The target is endonuclease III from Spirochaetaceae, or possibly one domain of it, a DNA repair enzyme that removes damaged bases. Its binding site combines loops with neighboring helices and offers a mix of polar, charged and hydrophobic side chains.

Target sequence: MVTSILNLEYPDRKPLLNYNNPFELLIAVILSAQTTDAGVNKVTPELFKRYPGPSELAAAEQNDVEAIIHSTGFYRVKAANIIKTAAALQDRGDNSLPNTMKELTSLPGVGRKTANVILYHIFDQPAIIVDTHFKRVSKRLGFTKFTEPEKIEKQLSRAIPKEIQSDFSMTINLHGRKYCFARKPDCSGCPLKDLCPSVQI

The binder is a 119-residue nanobody, numbered sequentially along its chain.

Starting binder: QVKLQESGGGLVQPGESLTLSCAVSVRDFSVLSMGWYRQAPGKQREMVASIWEGGTTLYLDSVKGRFTVSRDNTKNTVKLQMNSLKPEDTAIYYCNAKLKRGGRITNYWGQGTQVTVSS

Structure prediction before any mutation:
Amino acid sequence: MVTSILNLEYPDRKPLLNYNNPFELLIAVILSAQTTDAGVNKVTPELFKRYPGPSELAAAEQNDVEAIIHSTGFYRVKAANIIKTAAALQDRGDNSLPNTMKELTSLPGVGRKTANVILYHIFDQPAIIVDTHFKRVSKRLGFTKFTEPEKIEKQLSRAIPKEIQSDFSMTINLHGRKYCFARKPDCSGCPLKDLCPSVQI
Amino acid sequence: QVKLQESGGGLVQPGESLTLSCAVSVRDFSVLSMGWYRQAPGKQREMVASIWEGGTTLYLDSVKGRFTVSRDNTKNTVKLQMNSLKPEDTAIYYCNAKLKRGGRITNYWGQGTQVTVSS
């Protein structure tokens, strides 16, 4: 019942990052760390015009990449990571992207959240994507008592039907952004208030 | 609305080839990212090959060099050329389309076609 209410409330589950292929999505998600998707989308057209694939980006001069992505913040680390990740992809050969959590998280700048985005959008694998919003909301709704992202992911990957896991992850995230704030959640306006064990009115 | 229909499956011997075809009924085929997935008995469905909006292809490591995905935007078709088939390739093969609309990705699936490679 919670998932049905969330799906009705959040029908537009914005992909948010612009991309035309798997390489572009991976790089865009790395750049999205601690910045907005809109901010990333402002830099990726120029970045991918200059560096359309792994070979080009792996060979890039870091200062040139930094200049393109400067506005995303953390641009020295991000530039180094995407160049090194492009080099690792080049070593696998063109038209190759890892499809396991272990392989993806071995790439510079790729954590579990980034890897789950790739597995879901590129490989159509069910994914519980745990960020700060998901963690807060899922705990308040009573889906988990864990605080560790990997334990939450493991628990909920087993509990939530695979066919709805990705929608569950995205709608829980949107709920945390719209109603279930970290400070002073809007429980009086919350569509889940009658079902939520953590209601604060 | 996107409708997908696979064809070209069958029974073959190891080392033989098959071509799978997917006919796509949609208003604008060129905006779709297309793929082939397979599901063997007792296993999860896995991506085999995909061909993205700009023509970029992606392959499962175990089929790279043996399988080729292609699309024909004038005929609204996607093909999977499967060469050097192995018993491990035995599965139901599904055509997949991804449509981005209003910030959402919607997946469309065909009914699947059986490929059996005799042992």

At the outset, the binder's CDR2 lies against target Y19–P22 and N95–L97, its CDR3 reaches target K14, Y19 and H121, and its framework meets target F123 and D124. All structures and outcomes here are computed predictions, not measurements. Each mutant is made from, and compared with, the working design, the best binder so far.

## Mutant 1

Binder W52, in CDR2, packs against target Y19, N21, P22 and I122. Does W52→L make the association less stable?

Prediction: Yes, much less stable. No reliable bound arrangement emerges, and W52 stays. Leucine is hydrophobic too, but probably cannot span the surface that tryptophan's broad rings cover.

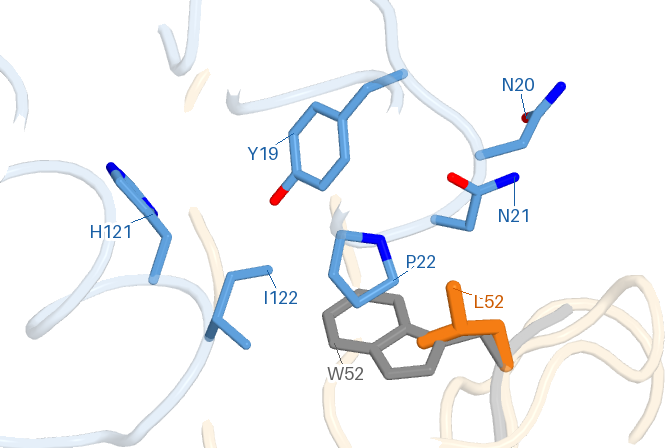
W52→L overlaid near target Y19, N21, P22 and I122, with the old side chain gray, the new one orange and target residues blue. Only one of the repeated predictions is pictured each time, with dashes for its possible hydrogen bonds; the text counts only contacts that most of the models share.

## Mutant 2

Binder E53, in CDR2, only grazes target N20. Does E53→N strengthen, weaken or preserve binding?

Prediction: It weakens binding greatly, by this estimate. The binder cannot be placed with confidence, so E53 is kept. Such a faint contact does not explain the loss, though glutamate might help shape the loop.

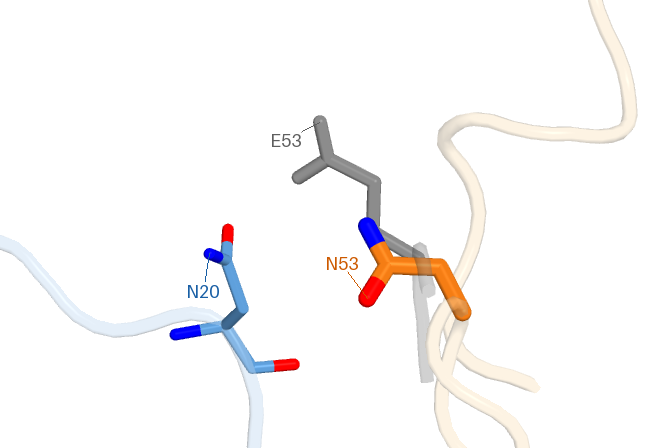
E53→N beside target N20.

## Mutant 3

Binder N107, in CDR3, lightly touches target D124. Does N107→S strengthen binding?

Prediction: Yes, it strengthens binding, and S107 enters the working design. Serine touches target D124 just as lightly, while framework K64 gains packing against target N95. The smaller polar side chain may let the binder settle better, but the local contacts show no clear cause.

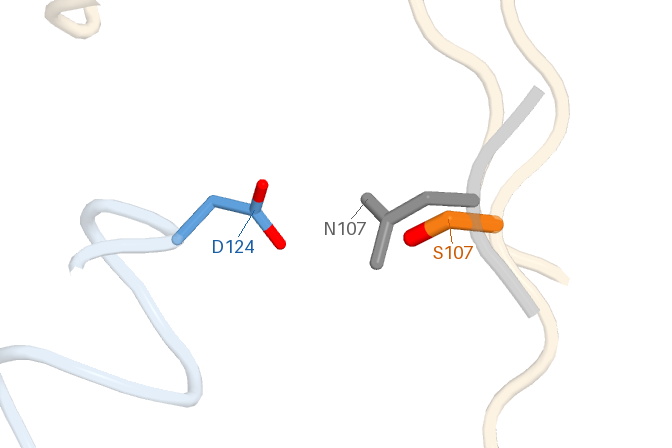
N107→S beside target D124.

## Mutant 4

In the working design, binder G54 in CDR2 and G102 and R104 in CDR3 have no steady target contacts, while T57 in CDR2 hydrogen-bonds to target N95. Is binding enhanced by G54→D/T57→P/G102→E/R104→Y?

Prediction: Yes, enhanced, and all four edits are carried forward. D54 packs against target N20 and hydrogen-bonds to N21, despite the like charge of target E24 nearby. P57 packs against target N95 without the former hydrogen bonds, and binder K64 loses its packing there. E102 brushes target P15, and Y104 brushes target R13, L16 and D167. The new polar contact and a stiffer CDR2 could both help, but no single edit can be credited.

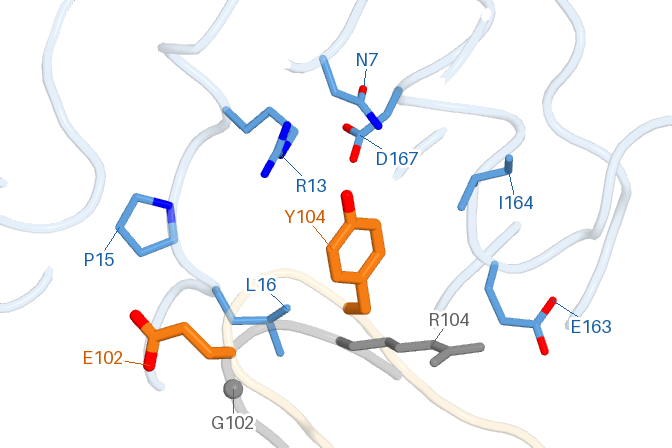
R104→Y and G102→E overlaid near target R13, P15, L16 and D167.

## Mutant 5

Binder Y59, in CDR2, packs against target N95, and their backbones share a hydrogen bond. Does Y59→H make the association less stable?

Prediction: Yes, far less stable, so Y59 stays. Histidine hardly reaches target N95, and the backbone bond disappears. Binder K64 also loses its bond to target D94, and D54 its packing on target N20. New polar contacts from binder Y37 and K98 to target D124 do not compensate. The larger tyrosine ring probably holds the two backbones in register.

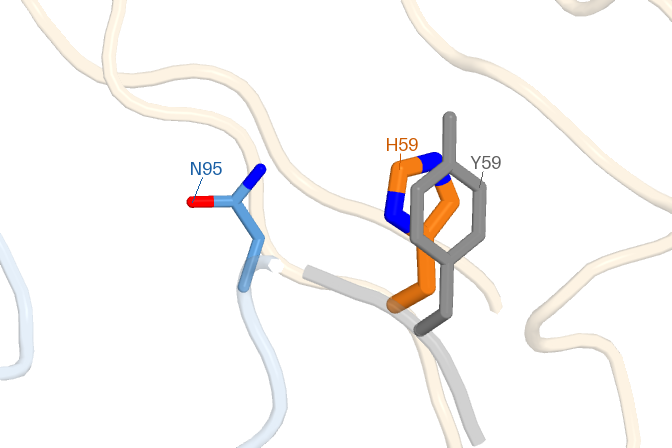
Y59→H beside target N95.

## Mutant 6

Binder D54 contacts target N20 and N21. In CDR3, R101 grazes target L16, G103 grazes target K14 and L16, and Y104 grazes target R13, L16 and D167. Does D54→E/R101→H/G103→S/Y104→I strengthen, weaken or preserve binding?

Prediction: It weakens binding sharply. No dependable complex is modelled, and the edits are dropped. A longer acid at 54 or lost glycine flexibility at 103 might contribute, but the effects cannot be separated.

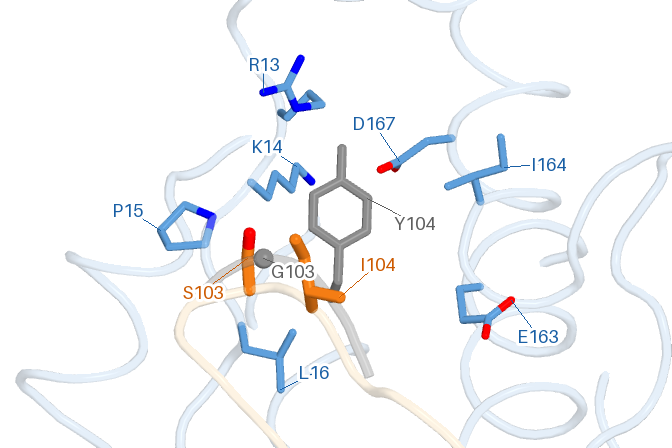
Y104→I and G103→S overlaid near target R13, K14, L16 and D167.

## Mutant 7

Binder P57, in CDR2, rests against target N95. Does P57→V strengthen binding?

Prediction: No, binding stays about the same, and P57 is retained. Valine packs against the same target residue, and binder K98 gains a salt bridge to target D124. Another compact side chain apparently serves as well as proline's ring.

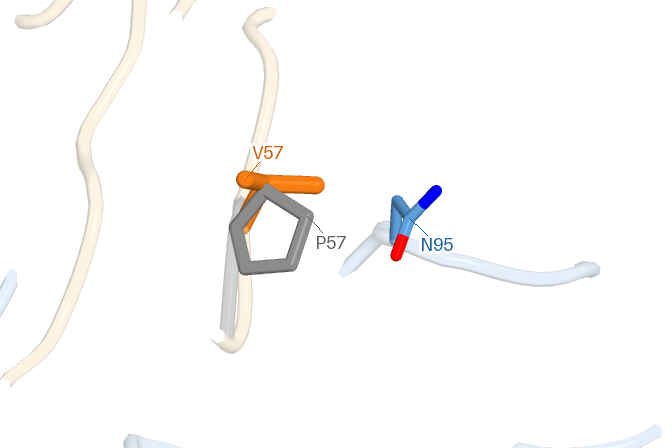
P57→V beside target N95.

## Mutant 8

Binder I105, in CDR3, packs against target H121. Is binding enhanced by I105→L?

Prediction: No, essentially unaltered, so I105 remains. Leucine only skims target K14 and H121. Binder G103 gains a backbone hydrogen bond with target R13, while binder W52 loses its packing on target Y19. These gains and losses may roughly cancel.

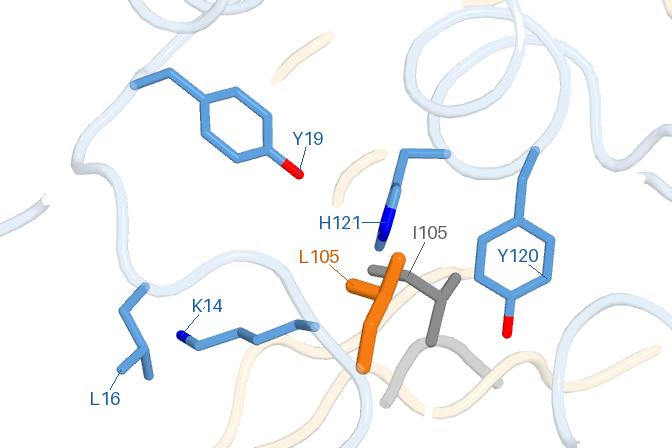
I105→L near target K14, Y19 and H121.

## Mutant 9

Binder P57 has target N95 as its packing partner. Does P57→H make the association less stable?

Prediction: Yes, less stable, and the edit is dropped. Histidine still packs against target N95. Binder Y104 gains packing on target D12, but binder D61 approaches the like-charged target E103. Since valine is tolerated, the bulkier ring may fit less comfortably, though the local contact does not show why.

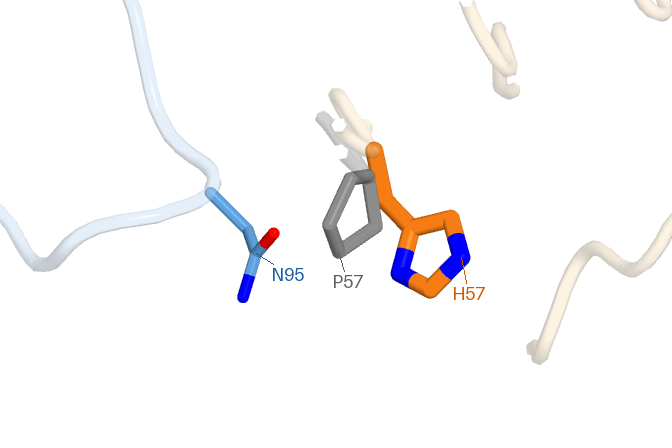
P57→H beside target N95.

## Mutant 10

Binder D54, in CDR2, packs against target N20 and hydrogen-bonds to N21, close to the acidic target E24. Does D54→Q strengthen, weaken or preserve binding?

Prediction: It weakens binding greatly, by this estimate. The model finds no convincing placement, and D54 stays. Glutamine removes the like charge but is longer. Because glycine also allowed a modelled complex, added length seems a likelier problem than lost charge.

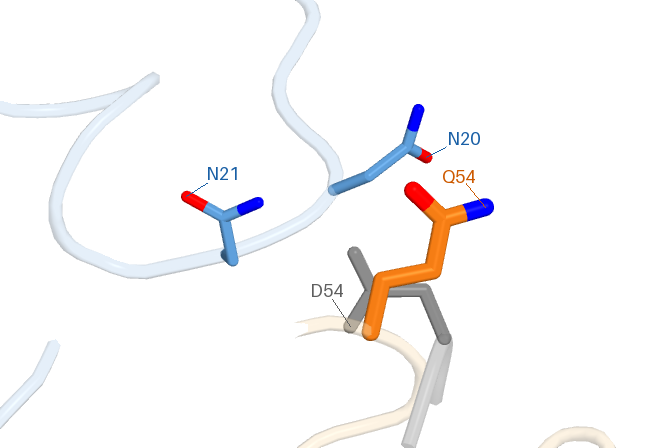
D54→Q beside target N20 and N21.

## Mutant 11

Binder W52 covers target Y19, N21, P22 and I122, and L58, also in CDR2, packs against target P22, S96, L97 and F123. Binder P57 meets target N95, and Y104 skims target R13, L16 and D167. Does W52→Y/P57→A/L58→N/Y104→R strengthen binding?

Prediction: No, binding gets much weaker. The bound arrangement is uncertain, and nothing is kept. Shrinking the ring at 52 and making 58 polar could both erode hydrophobic packing, although neither edit is isolated.

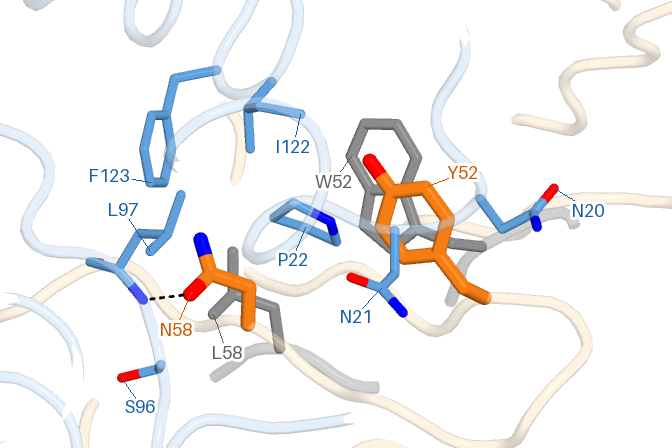
L58→N and W52→Y near target P22, L97, I122 and F123.

## Mutant 12

Binder L32, in CDR1, has no steady target contact, and K98, in CDR3, grazes target H121 and D124. Binder P57 packs on target N95, while Y104 brushes target R13, L16 and D167. Is binding enhanced by L32→Q/P57→A/K98→R/Y104→G?

Prediction: No, greatly diminished, and the working design stands. The binder shifts on the target. Q32 and R98 hydrogen-bond to the backbones of target Y19 and H121, respectively, but A57 and G104 lose steady contact. Binder Y37 and D54 also stop packing on target F123 and N20. The added polar bonds seem unable to repay the lost packing.

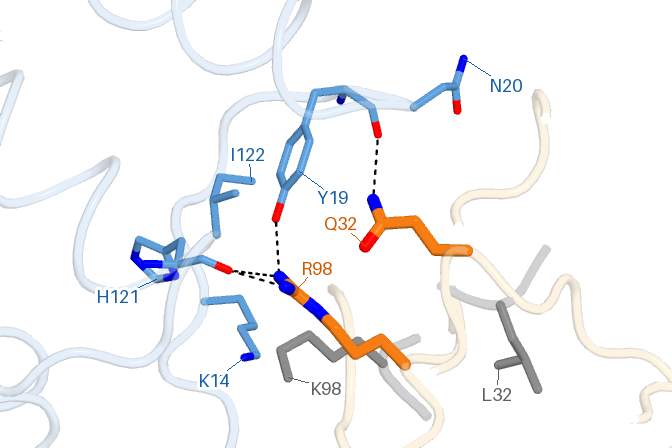
K98→R and L32→Q overlaid near target Y19 and H121.

## Mutant 13

Binder E53 grazes target N20, D54 contacts target N20 and N21, and L58 sits against target P22, S96, L97 and F123. Binder G103 skims target K14 and L16. Does E53→H/D54→T/L58→H/G103→L make the association less stable?

Prediction: Yes, much less stable. No trustworthy complex results, and all four edits are discarded. A polar histidine may suit the largely hydrophobic patch under 58 poorly, but positions 53 and 54 are already known to be sensitive.

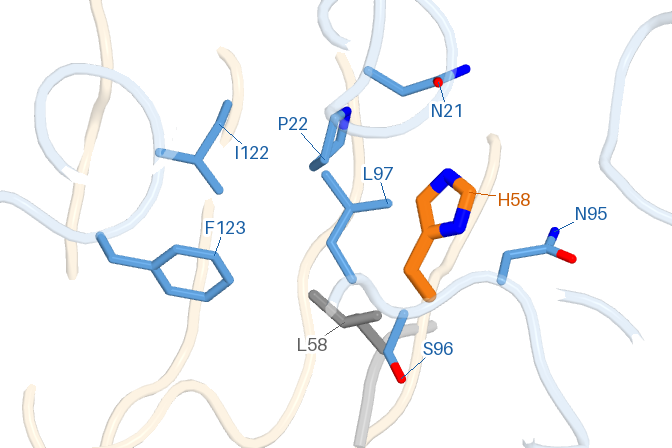
L58→H near target P22, S96, L97 and F123.

## Mutant 14

Binder W52 packs against target Y19, N21, P22 and I122. Binder E53, R101 and E102 lightly touch target N20, L16 and P15, respectively. Does W52→V/E53→L/R101→Q/E102→V strengthen, weaken or preserve binding?

Prediction: It weakens binding severely. The binder's position is unresolved, and the edits are set aside. This agrees with the single edits at 52 and 53, and says little about 101 or 102.

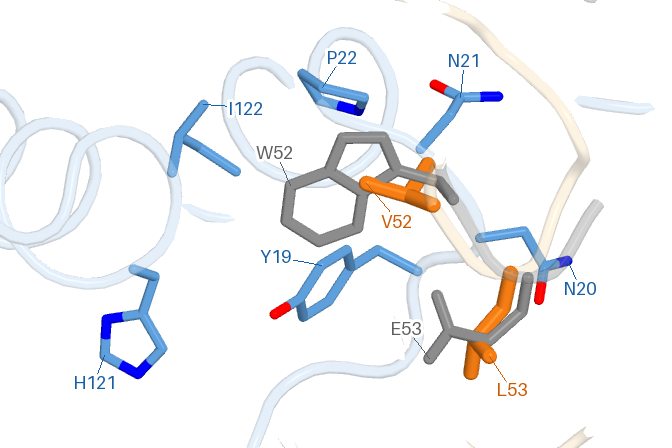
W52→V and E53→L overlaid near target Y19, N20, P22 and I122.

## Mutant 15

Binder D54 lies against target N20 and hydrogen-bonds to N21. Does D54→Y strengthen binding?

Prediction: No, binding gets far weaker. No confident docking emerges, so D54 is kept. As with glutamine, a larger side chain probably crowds the target loop or distorts the CDR2 turn.

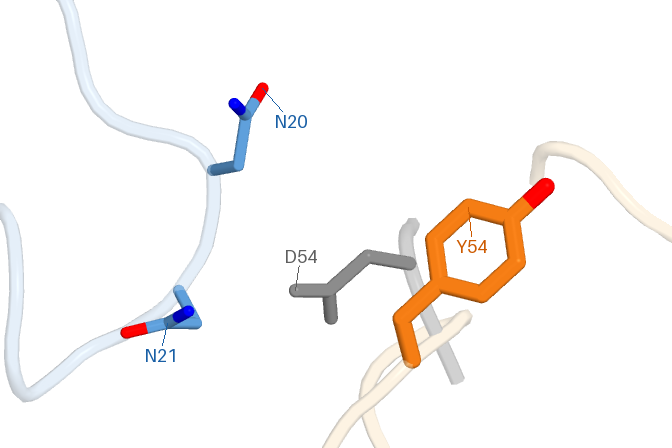
D54→Y beside target N20 and N21.

## Mutant 16

Binder K100, in CDR3, packs against target Y19 and hydrogen-bonds to its backbone. Is binding enhanced by K100→R?

Prediction: No, strongly diminished. The complex cannot be modelled reliably, and K100 stays. Arginine keeps the positive charge, but its broad, flat tip may not fit where lysine's small amino group does.

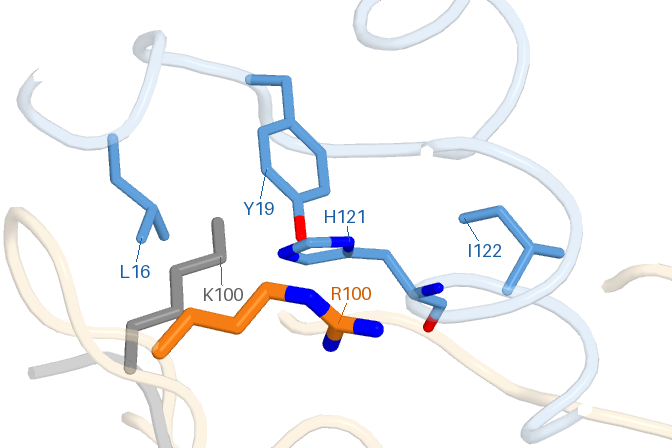
K100→R overlaid near target L16, Y19, H121 and I122.

## Mutant 17

Binder I105, in CDR3, leans on target H121. Does I105→P make the association less stable?

Prediction: No, stability is about the same, and I105 is retained. Proline keeps that packing. Binder R101 gains a salt bridge to target D12, and binder E102 and Y104 pack on target K14 and H121, respectively, without net benefit. Together with leucine, this suggests that several modest nonpolar side chains suffice here.

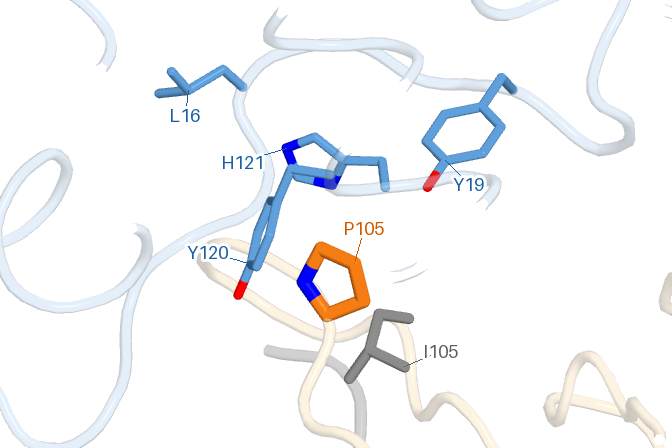
I105→P near target Y19, Y120 and H121.

## Mutant 18

In the binder's CDR2, D54 contacts target N20 and N21, and T56 packs on target N21. In CDR3, G103 grazes target K14 and L16, and I105 packs on target H121. Does D54→Q/T56→L/G103→Y/I105→H strengthen, weaken or preserve binding?

Prediction: It weakens binding greatly, by this estimate, and the edits are dropped. Y103 packs against target K14, L16, M170 and L174, and H105 hydrogen-bonds to target Y120 and H121. Q54 forms a backbone bond with target N20 but lacks the bond to N21, and L56 packs on target N95 in place of N21, while binder P57 loses its packing there. A richer CDR3 interface may not offset a disturbed CDR2, consistent with D54→Q alone.

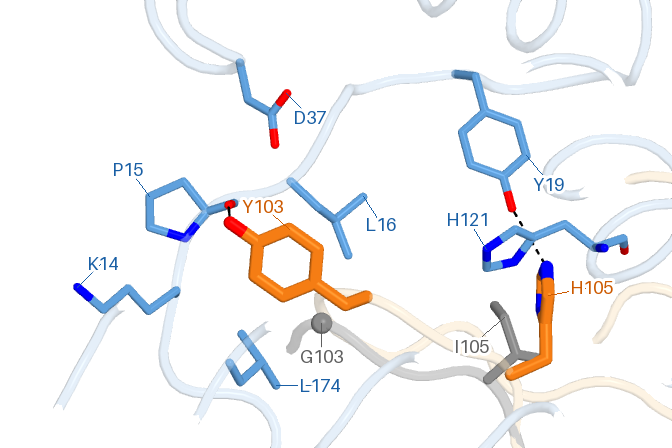
G103→Y and I105→H overlaid near target K14, L16, H121 and L174.

## The resulting design

The best design overall is mutant 4, which carries G54→D/T57→P/G102→E/R104→Y/N107→S. It is predicted to bind far better than the starting nanobody, and its modelled interface is moderately confident.

Final binder: QVKLQESGGGLVQPGESLTLSCAVSVRDFSVLSMGWYRQAPGKQREMVASIWEDGTPLYLDSVKGRFTVSRDNTKNTVKLQMNSLKPEDTAIYYCNAKLKREGYITSYWGQGTQVTVSS

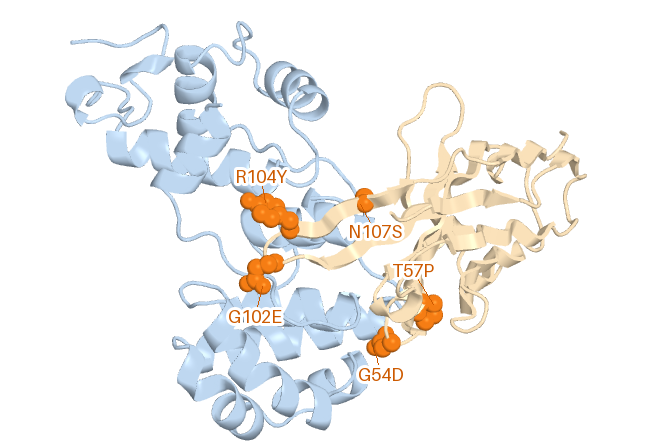
The whole final complex, with the target pale blue, the binder pale orange and side chains that differ from the start as orange spheres.

The predictions favor a binder anchored through CDR2. They call for a broad tryptophan at 52 over target Y19, N21, P22 and I122, glutamate at 53, a short aspartate at 54 beside target N20 and N21, and tyrosine at 59 against target N95. Position 57 suits compact proline or valine. Hydrophobic L58 matches the patch around target L97 and F123, although it is changed only alongside other edits.

In CDR3, the predictions favor lysine at 100 against target Y19 and serine at 107, with isoleucine, leucine or proline at 105. The framework adds contacts that no edit tests: binder Y37, M47 and W109 around target I122–D124, and binder D61 and K64 with target R92 and D94.

The changes predicted to do harm, and best avoided, are smaller side chains at 52 or 59, larger ones at 54, asparagine at 53, histidine at 57 and arginine at 100. Extra contacts elsewhere bring no predicted gain when they come with a disturbed CDR2.